# Side-chain substitutions in a nanobody against a GNAT acetyltransferase

The target is a bacterial acetyltransferase (GNAT) family protein.

Target sequence: MHTSSQRGAYRISTDPQQLDLAAVHAYLAQSYWSPGVARERVERAAANSLCFGLFHGAQQVGFARVVTDKTTFAYLADVYILEAYRGQGLSKWLMQTILAHPDLQGLRRFMLATRDAHSLYAQFGFTALANPGRLMEMHRPAA

Starting nanobody, numbered sequentially along its chain: DVQLVESGGGLVQPGGSLRLSCAASESTFSKSNLAWYRQGPGEQRELVAVISPNGIILYADSVKGRFTISRDNAKNMVYLLMSNLRPEDTAVYYCNRGKSKPWGQGTQVTVSS

Backbone model:
């Protein structure tokens, strides 16, 4: 079931057929967290996640990707608003829309990693890990 | 704990309108996402619309442009205004706080000529 939300000339949609994956790839390949990412990896990740496209008319101007089993856990990844569209509250609206999504209710844990957007996510109840020593990772740097 | 009671269903002709109501207990109403779901004959329960405490509204694509969800915090009510109804909108409609059990009795909407 796909959903949509509207705010003035902007809308957010979870319909995968509306995503402009070329635009998403172009942005992510230049991002600090996934520089040079292959188009095929962006497409595969999107196909296996709950994705939110943010649009101004026909143009995709924002994106978020949620890795989730829709029951116990979610991880928020690849959030962006194109620079020309920042400063209008679109990131806050995107987060509000994600957190209102019915498939993301009742989760035991909703996680993210951010370099410099802590104040945005704190508005929605995200905090630093209370016990970071309980989390382990197998890290594979981008080759 | 919020108790949710649905009403306003009925028999209506294609193209017609109905307004469904969801009465909530006075406790945590203003702090909850509230949603309408529906279940047609032999089908799984599916989302129709969500309204969040801060006024974010989501619609299933199948009802976008035809249905309007709203809330009245003073009356602890959530509404679903259904316009341009089609036979495929025939279902039992439920109000809920994001798929939480227990579900209410629902209200039957039947769209038939």
């Amino acid at each position: 079931m796909h959903t949509s939300s509207q705010r003035g000339a902007y809308r957010i949609s979870t319909d995968p057929q509306q995503l402009d994956l070329a635009a998403v790839h172009a942005y992510l390949a230049q991002s600090y967290w996934s520089p040079g990412v292959a188009r095929e990896r962006v497409e595969r990740a999107a196909a296996n996640s709950l994705c939110f496209g943010l649009f101004h008319g026909a143009q995709q101007v924002g994106f978020a990707r949620v890795v989730t089993d829709k029951t116990t856990f979610a991880y928020l990844a690849d959030v962006y608003i194109l620079e020309a569209y920042r400063g209008q509250g679109l990131s806050k609206w995107l987060m509000q829309t994600i957190l209102a999504h019915p498939d993301l209710q009742g989760l035991r844990r909703f996680m993210l990693a951010t370099r410099d957007a802590h104040s945005l996510y704190a508005q929605f109840g995200f905090t630093a890990l209370a016990n970071p020593g309980r989390l382990m990772e197998m890290h594979r740097p981008a080759a | 704990d919020v108790q949710l009671v649905e009403s306003g269903g009925g028999l209506v002709q294609p193209g017609g309108s109905l307004r469904l109501s969801c009465a909530a207990s006075e406790s945590t109403f203003s702090k909850s996402n509230l949603a309408w779901y529906r279940q047609g004959p032999g089908e799984q329960r599916e989302l129709v619309a969500v309204i969040s405490p801060n006024g974010i509204i989501l619609y299933a694509d199948s009802v976008k442009g035809r249905f309007t969800i709203s809330r009245d915090n003073a009356k602890n009510m959530v509404y679903l205004l259904m316009s341009n109804l089609r036979p495929e909108d025939t279902a039992v409609y439920y109000c809920n706080r994001g798929k939480s059990k227990p579900w209410g009795q629902g209200t039957q909407v039947t769209v038939s000529s």

Nothing here has been assayed: every structure and every effect on binding is a model's prediction.

## CDR2 and the target helix

The first design carries N54T in the binder's CDR2, and its predicted binding is about level with the start. N54 only grazes Q96 on the target helix, and threonine makes no lasting contact, so there seems little to lose. The starting sequence remains the running best.

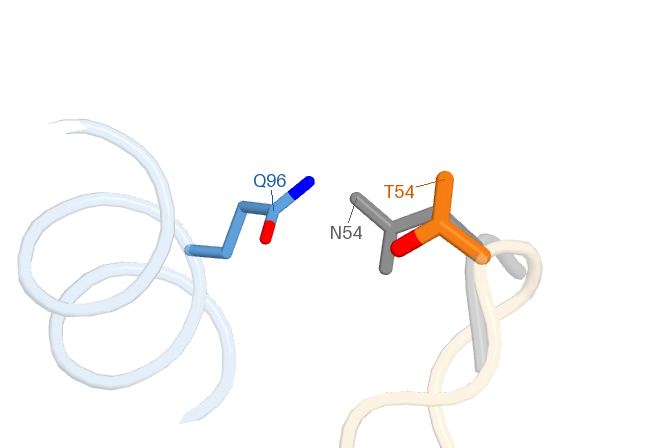
N54T beside target Q96, with the old side chain in gray, the new one in orange and the target in blue. The close-ups each come from a single predicted structure, whose polar contacts are dashed; the text follows the consensus of the predictions, so the two can differ.

I56V, also in CDR2, comes out ahead in the prediction and becomes the running best. Valine rests against target Q96 and T97 just as isoleucine does, and binder N54 now settles against target Q96. Removing one carbon may let the loop fit the helix more closely while keeping a branched, nonpolar surface.

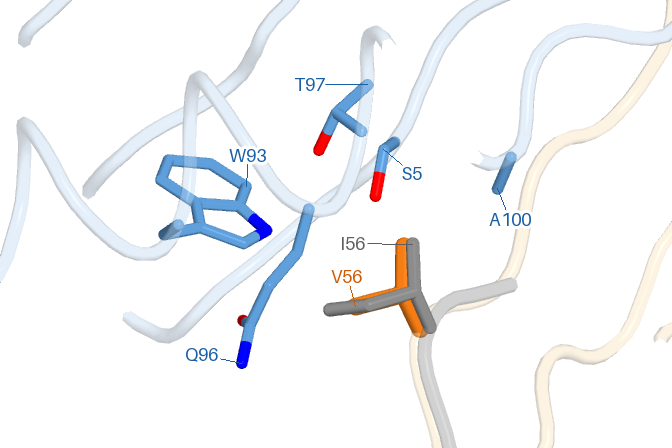
I56V among target W93, Q96, T97 and A100.

The CDR2 substitution S52F is predicted to weaken binding greatly. Serine lies at the edge of contact with target A100, whereas the phenylalanine design cannot be placed reliably on the target. An aromatic ring is probably too large for the space beside the helix.

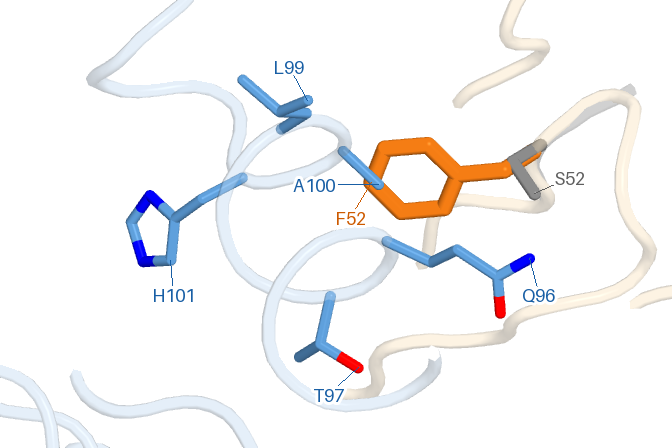
S52F laid onto the earlier design's pose, near target Q96, T97, L99, A100 and H101.

Combining N33S in CDR1 with N54I and Y59G in CDR2 puts the next design behind in the prediction. Serine loses the hydrogen bond from N33 to target Q105, while isoleucine maintains contact with target Q96. Glycine preserves the backbone hydrogen bond to target S4, but binder K64 loses its hold on that residue. Either loss could matter, as could a more flexible backbone.

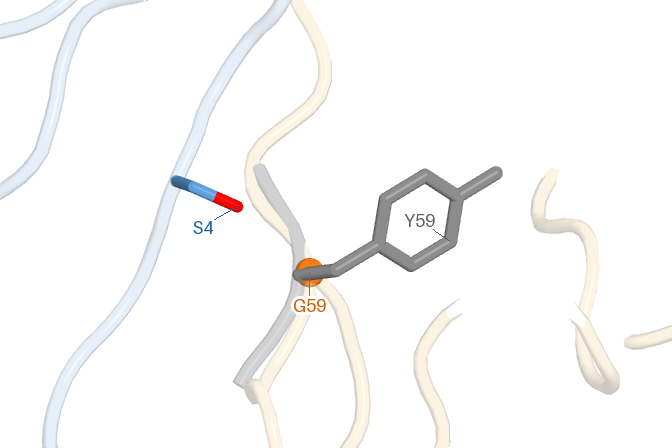
Y59G opposite target S4.

## CDR2, CDR3 and the loop beyond the helix

Together, L58I in CDR2 and G98L in CDR3 are predicted to strengthen binding, and both enter the running best. Isoleucine keeps leucine's contacts with target T3 and A100 and also reaches target T97. Where G98 merely brushes target Q105, leucine lies against both P102 and Q105 in the target loop. Binder D61 also gains contact with target T3 and a hydrogen bond to target S4. Fuller packing is a plausible cause, although neither substitution can be credited alone.

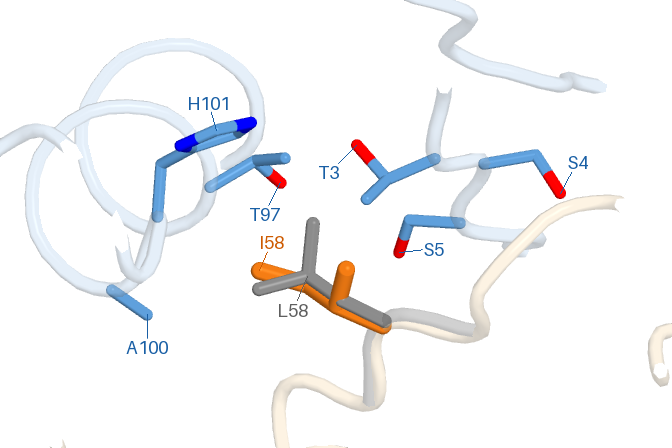
L58I with target T3, S4, S5, T97, A100 and H101.

With S100R in CDR3, predicted binding is essentially unchanged. Neither serine nor arginine engages the target steadily, so the added charge apparently finds no partner. The running best stays as it is.

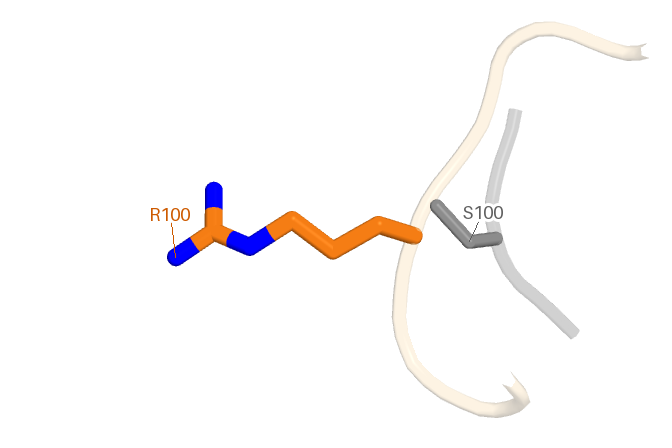
S100R, with no target residue near enough to draw.

A design bearing N33Y, N54Y, I58N and L98I, spread across all three CDRs, falls far behind in the prediction. No dependable bound structure emerges, so new contacts cannot be read. The substitutions put a polar amide where I58 meets target T3, T97 and A100, reshape the side chain facing target P102, and add bulky rings near the helix. Any of these could be responsible.

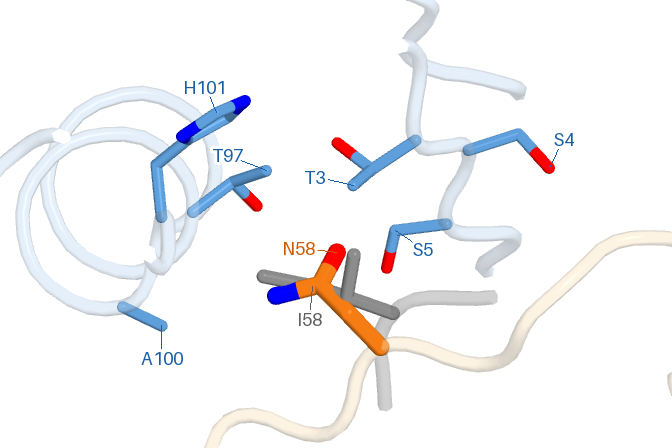
I58N near target T3, T97, A100 and H101.

N54V alone makes no appreciable difference to predicted binding and is not adopted. Valine leans on target Q96 as asparagine does, which suggests that this contact does not need an amide.

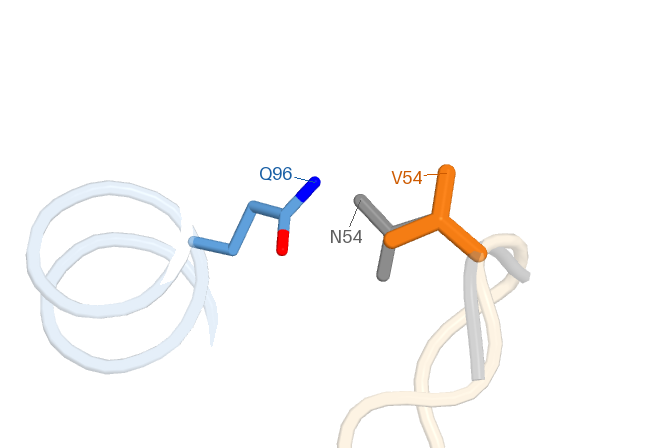
N54V next to target Q96.

## CDR2 along the target's N-terminal strand

The consecutive substitutions I57Y, I58T and Y59M are predicted to weaken binding severely. In the running best, I57 and Y59 form backbone hydrogen bonds with target S5 and S4, while I58 between them bridges the target's strand and helix. The altered design has no trustworthy placement. A smaller, more polar residue at 58 may undermine that bridge, though its neighbors change too.

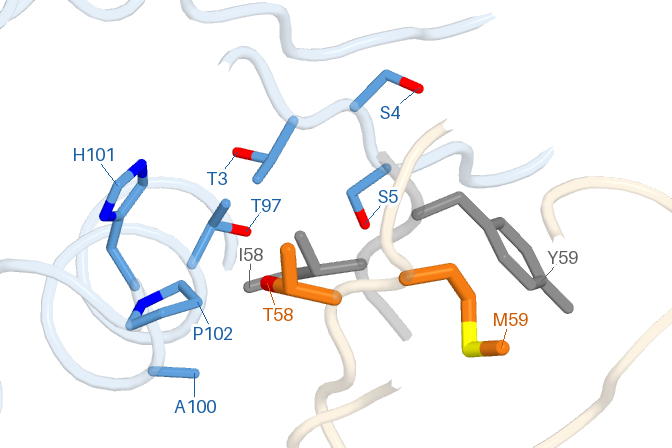
I58T and Y59M with target T3, S4, S5, T97 and A100.

I57G comes out behind the running best in the prediction. The hydrogen bond to target S5 survives, since it uses the backbone, but contacts shift elsewhere. Binder N33 engages target A100 and Q105, and binder V56 reaches target W93, while binder N54 leaves target Q96 and binder D61 releases target T3 and S4. Glycine's flexibility may loosen a segment that benefits from staying extended.

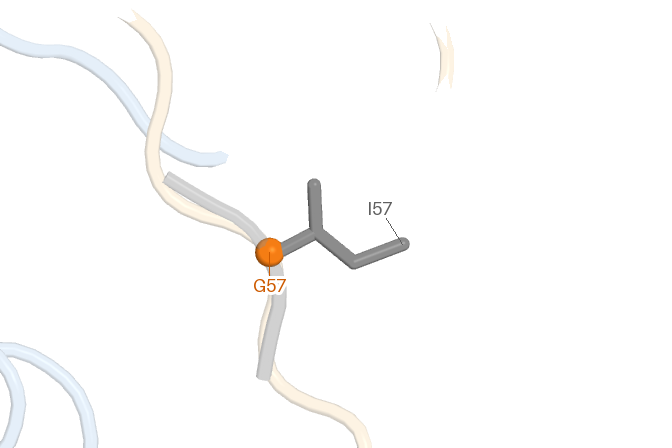
I57G, shown without target residues because none is close enough.

The next design joins N54V, I57E and S100R; it is predicted to strengthen binding and becomes the running best. V54 still meets target Q96, E57 keeps the backbone bond to target S5, and R100 has no steady partner. Binder N33 gains contact with target A100, while binder D61 lets go of target T3 and S4. Because N54V and S100R are each neutral alone, glutamate is a candidate for the gain, but a joint effect remains possible and the contacts offer no clear mechanism.

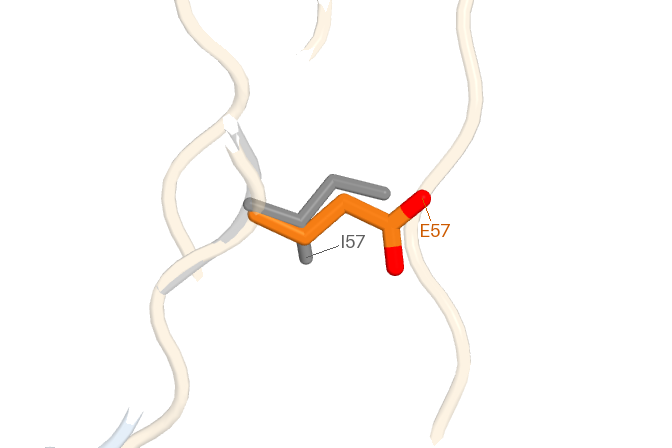
I57E, with no target residue within drawing distance.

## The CDR1 and CDR2 rim

T28N, S32N and L34M in CDR1, made with P53N in CDR2, come out ahead in the prediction, and all are carried forward. None of these positions holds a steady target contact before or after, and binder N33 loses its packing against target A100. The contacts do not explain the improvement; an indirect effect on loop shape is possible.

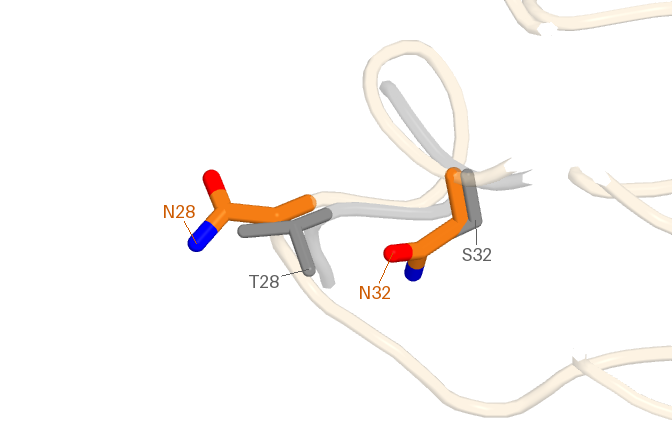
T28N and S32N, with no target residue close enough to appear.

G55D in CDR2 leaves predicted binding about where it is, and the running best keeps glycine. Neither residue makes a persistent contact with the target, so the position appears to tolerate a charged side chain without profiting from it.

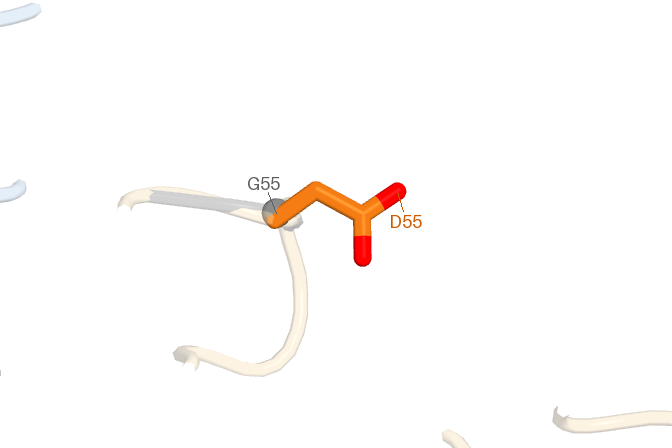
G55D, with the target too distant to be drawn.

## Binder positions facing the helix and strand

Pairing V50F with V56Q in CDR2 is predicted to weaken binding sharply. V50 only skims target A100 and P102, and V56 sits against target Q96; with both replaced, the model finds no convincing arrangement of the complex. Phenylalanine may crowd the end of the helix, or the longer, polar glutamine may fit poorly in valine's place.

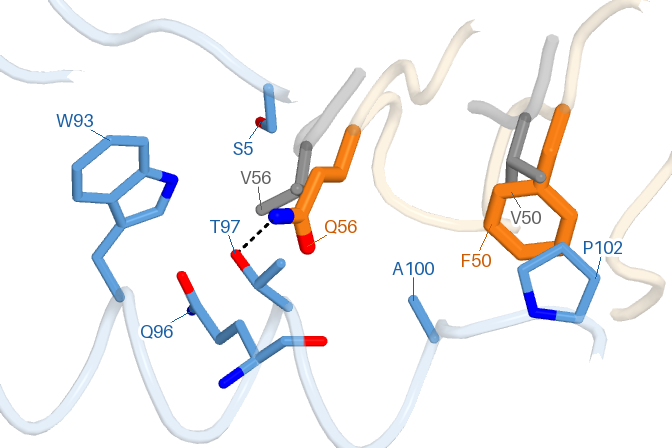
V56Q and V50F with target W93, Q96, T97, A100 and P102.

With V54I, V56T and Y59R in CDR2 and K99V in CDR3, the design lands far behind in the prediction. Yet I54 and T56 both retain contact with target Q96, and R59 keeps the backbone pairing with target S4. Valine at 99 meets target Q105, replacing lysine's faint contact with target P102 and D103. These contacts do not account for so large a drop. Added polarity at 56, loss of the ring at 59 and removal of a positive charge near target D103 are all possible causes.

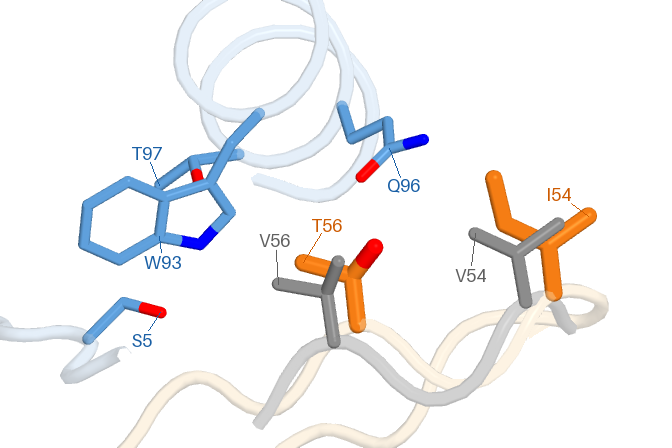
V56T and V54I beside target S5, W93, Q96 and T97.

For S52G with I58L, both in CDR2, the prediction is much weaker binding. Glycine gives up serine's slight contact with target A100, while leucine covers target T3, T97 and A100 and adds target H101. A wider reach therefore need not mean a better design. Since leucine also occupies 58 in the starting complex, added flexibility at 52 is a suspect, but losing isoleucine's shape may contribute as well.

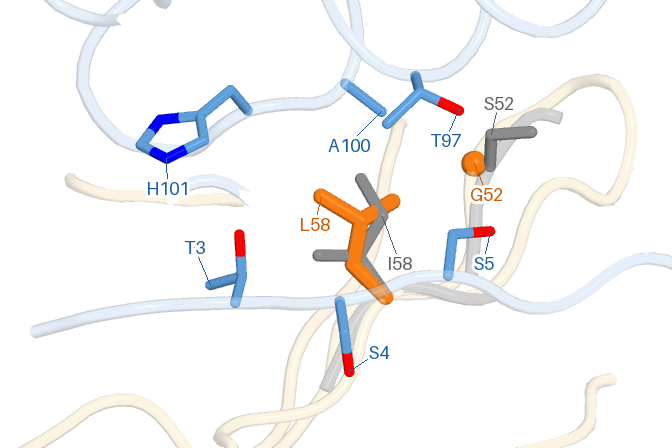
I58L and S52G near target T3, T97, A100 and H101.

N33M in CDR1, together with E57N and I58S in CDR2, comes out far behind in the prediction. In the running best, N33 lightly meets target L99, A100 and Q105, E57 bonds through its backbone to target S5, and I58 spans strand and helix. The new design yields no credible binding geometry. Serine's small, polar side chain could leave the space at 58 unfilled, consistent with the other designs that are polar there, although none isolates that change.

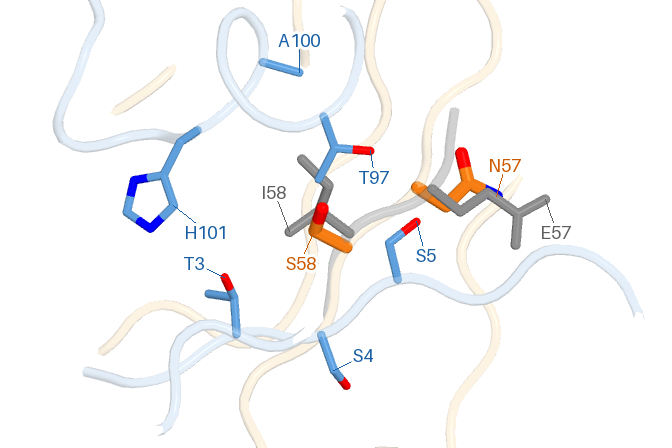
I58S and E57N with target T3, S4, S5, T97 and A100.

## What the target asks of a binder

The overall best design is the one completed by T28N, S32N, L34M and P53N, which also carries N54V, I56V, I57E, L58I, G98L and S100R. It comes out far ahead of the start in the prediction, with a confidently modelled interface.

Its sequence: DVQLVESGGGLVQPGGSLRLSCAASESNFSKNNMAWYRQGPGEQRELVAVISNVGVEIYADSVKGRFTISRDNAKNMVYLLMSNLRPEDTAVYYCNRLKRKPWGQGTQVTVSS

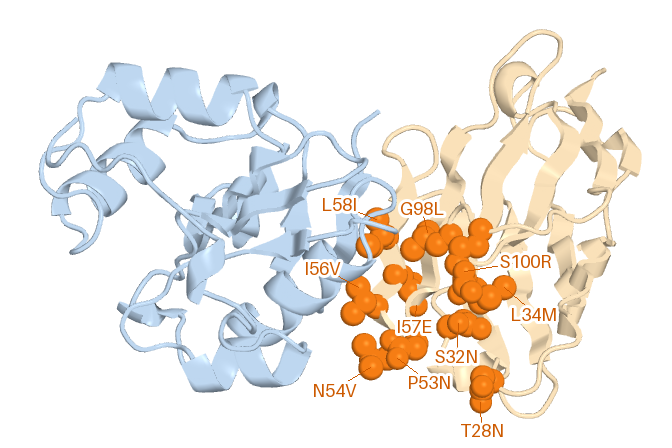
The whole final complex, with the target in pale blue, the binder in pale orange and side chains that differ from the start as orange spheres.

The predictions favor a binder that follows the target's N-terminal segment while covering the neighboring helix and loop. Binder E57, Y59 and D61 make backbone hydrogen bonds to target S5, S4 and H2, respectively. Framework residues L47 and A60 cover target M1, and L47 also meets target P102. Side chains seem to matter even where the backbone makes the bond: glutamate or isoleucine is favored over glycine at 57, and every design that replaces Y59 falls behind, though always alongside other substitutions.

Against the helix, the favored side chains are compact and nonpolar: valine at 56 on target Q96, and isoleucine at 58 between target T3, T97 and A100. Leucine at 98 extends this surface to target P102 and Q105. Binder positions 54, 55 and 100 tolerate the single substitutions tried.

The predictions argue directly against an aromatic ring at 52 and glycine at 57. On the less certain evidence of combined substitutions, they also disfavor glycine at 52, bulk at 50, and polar residues at 56 or 58.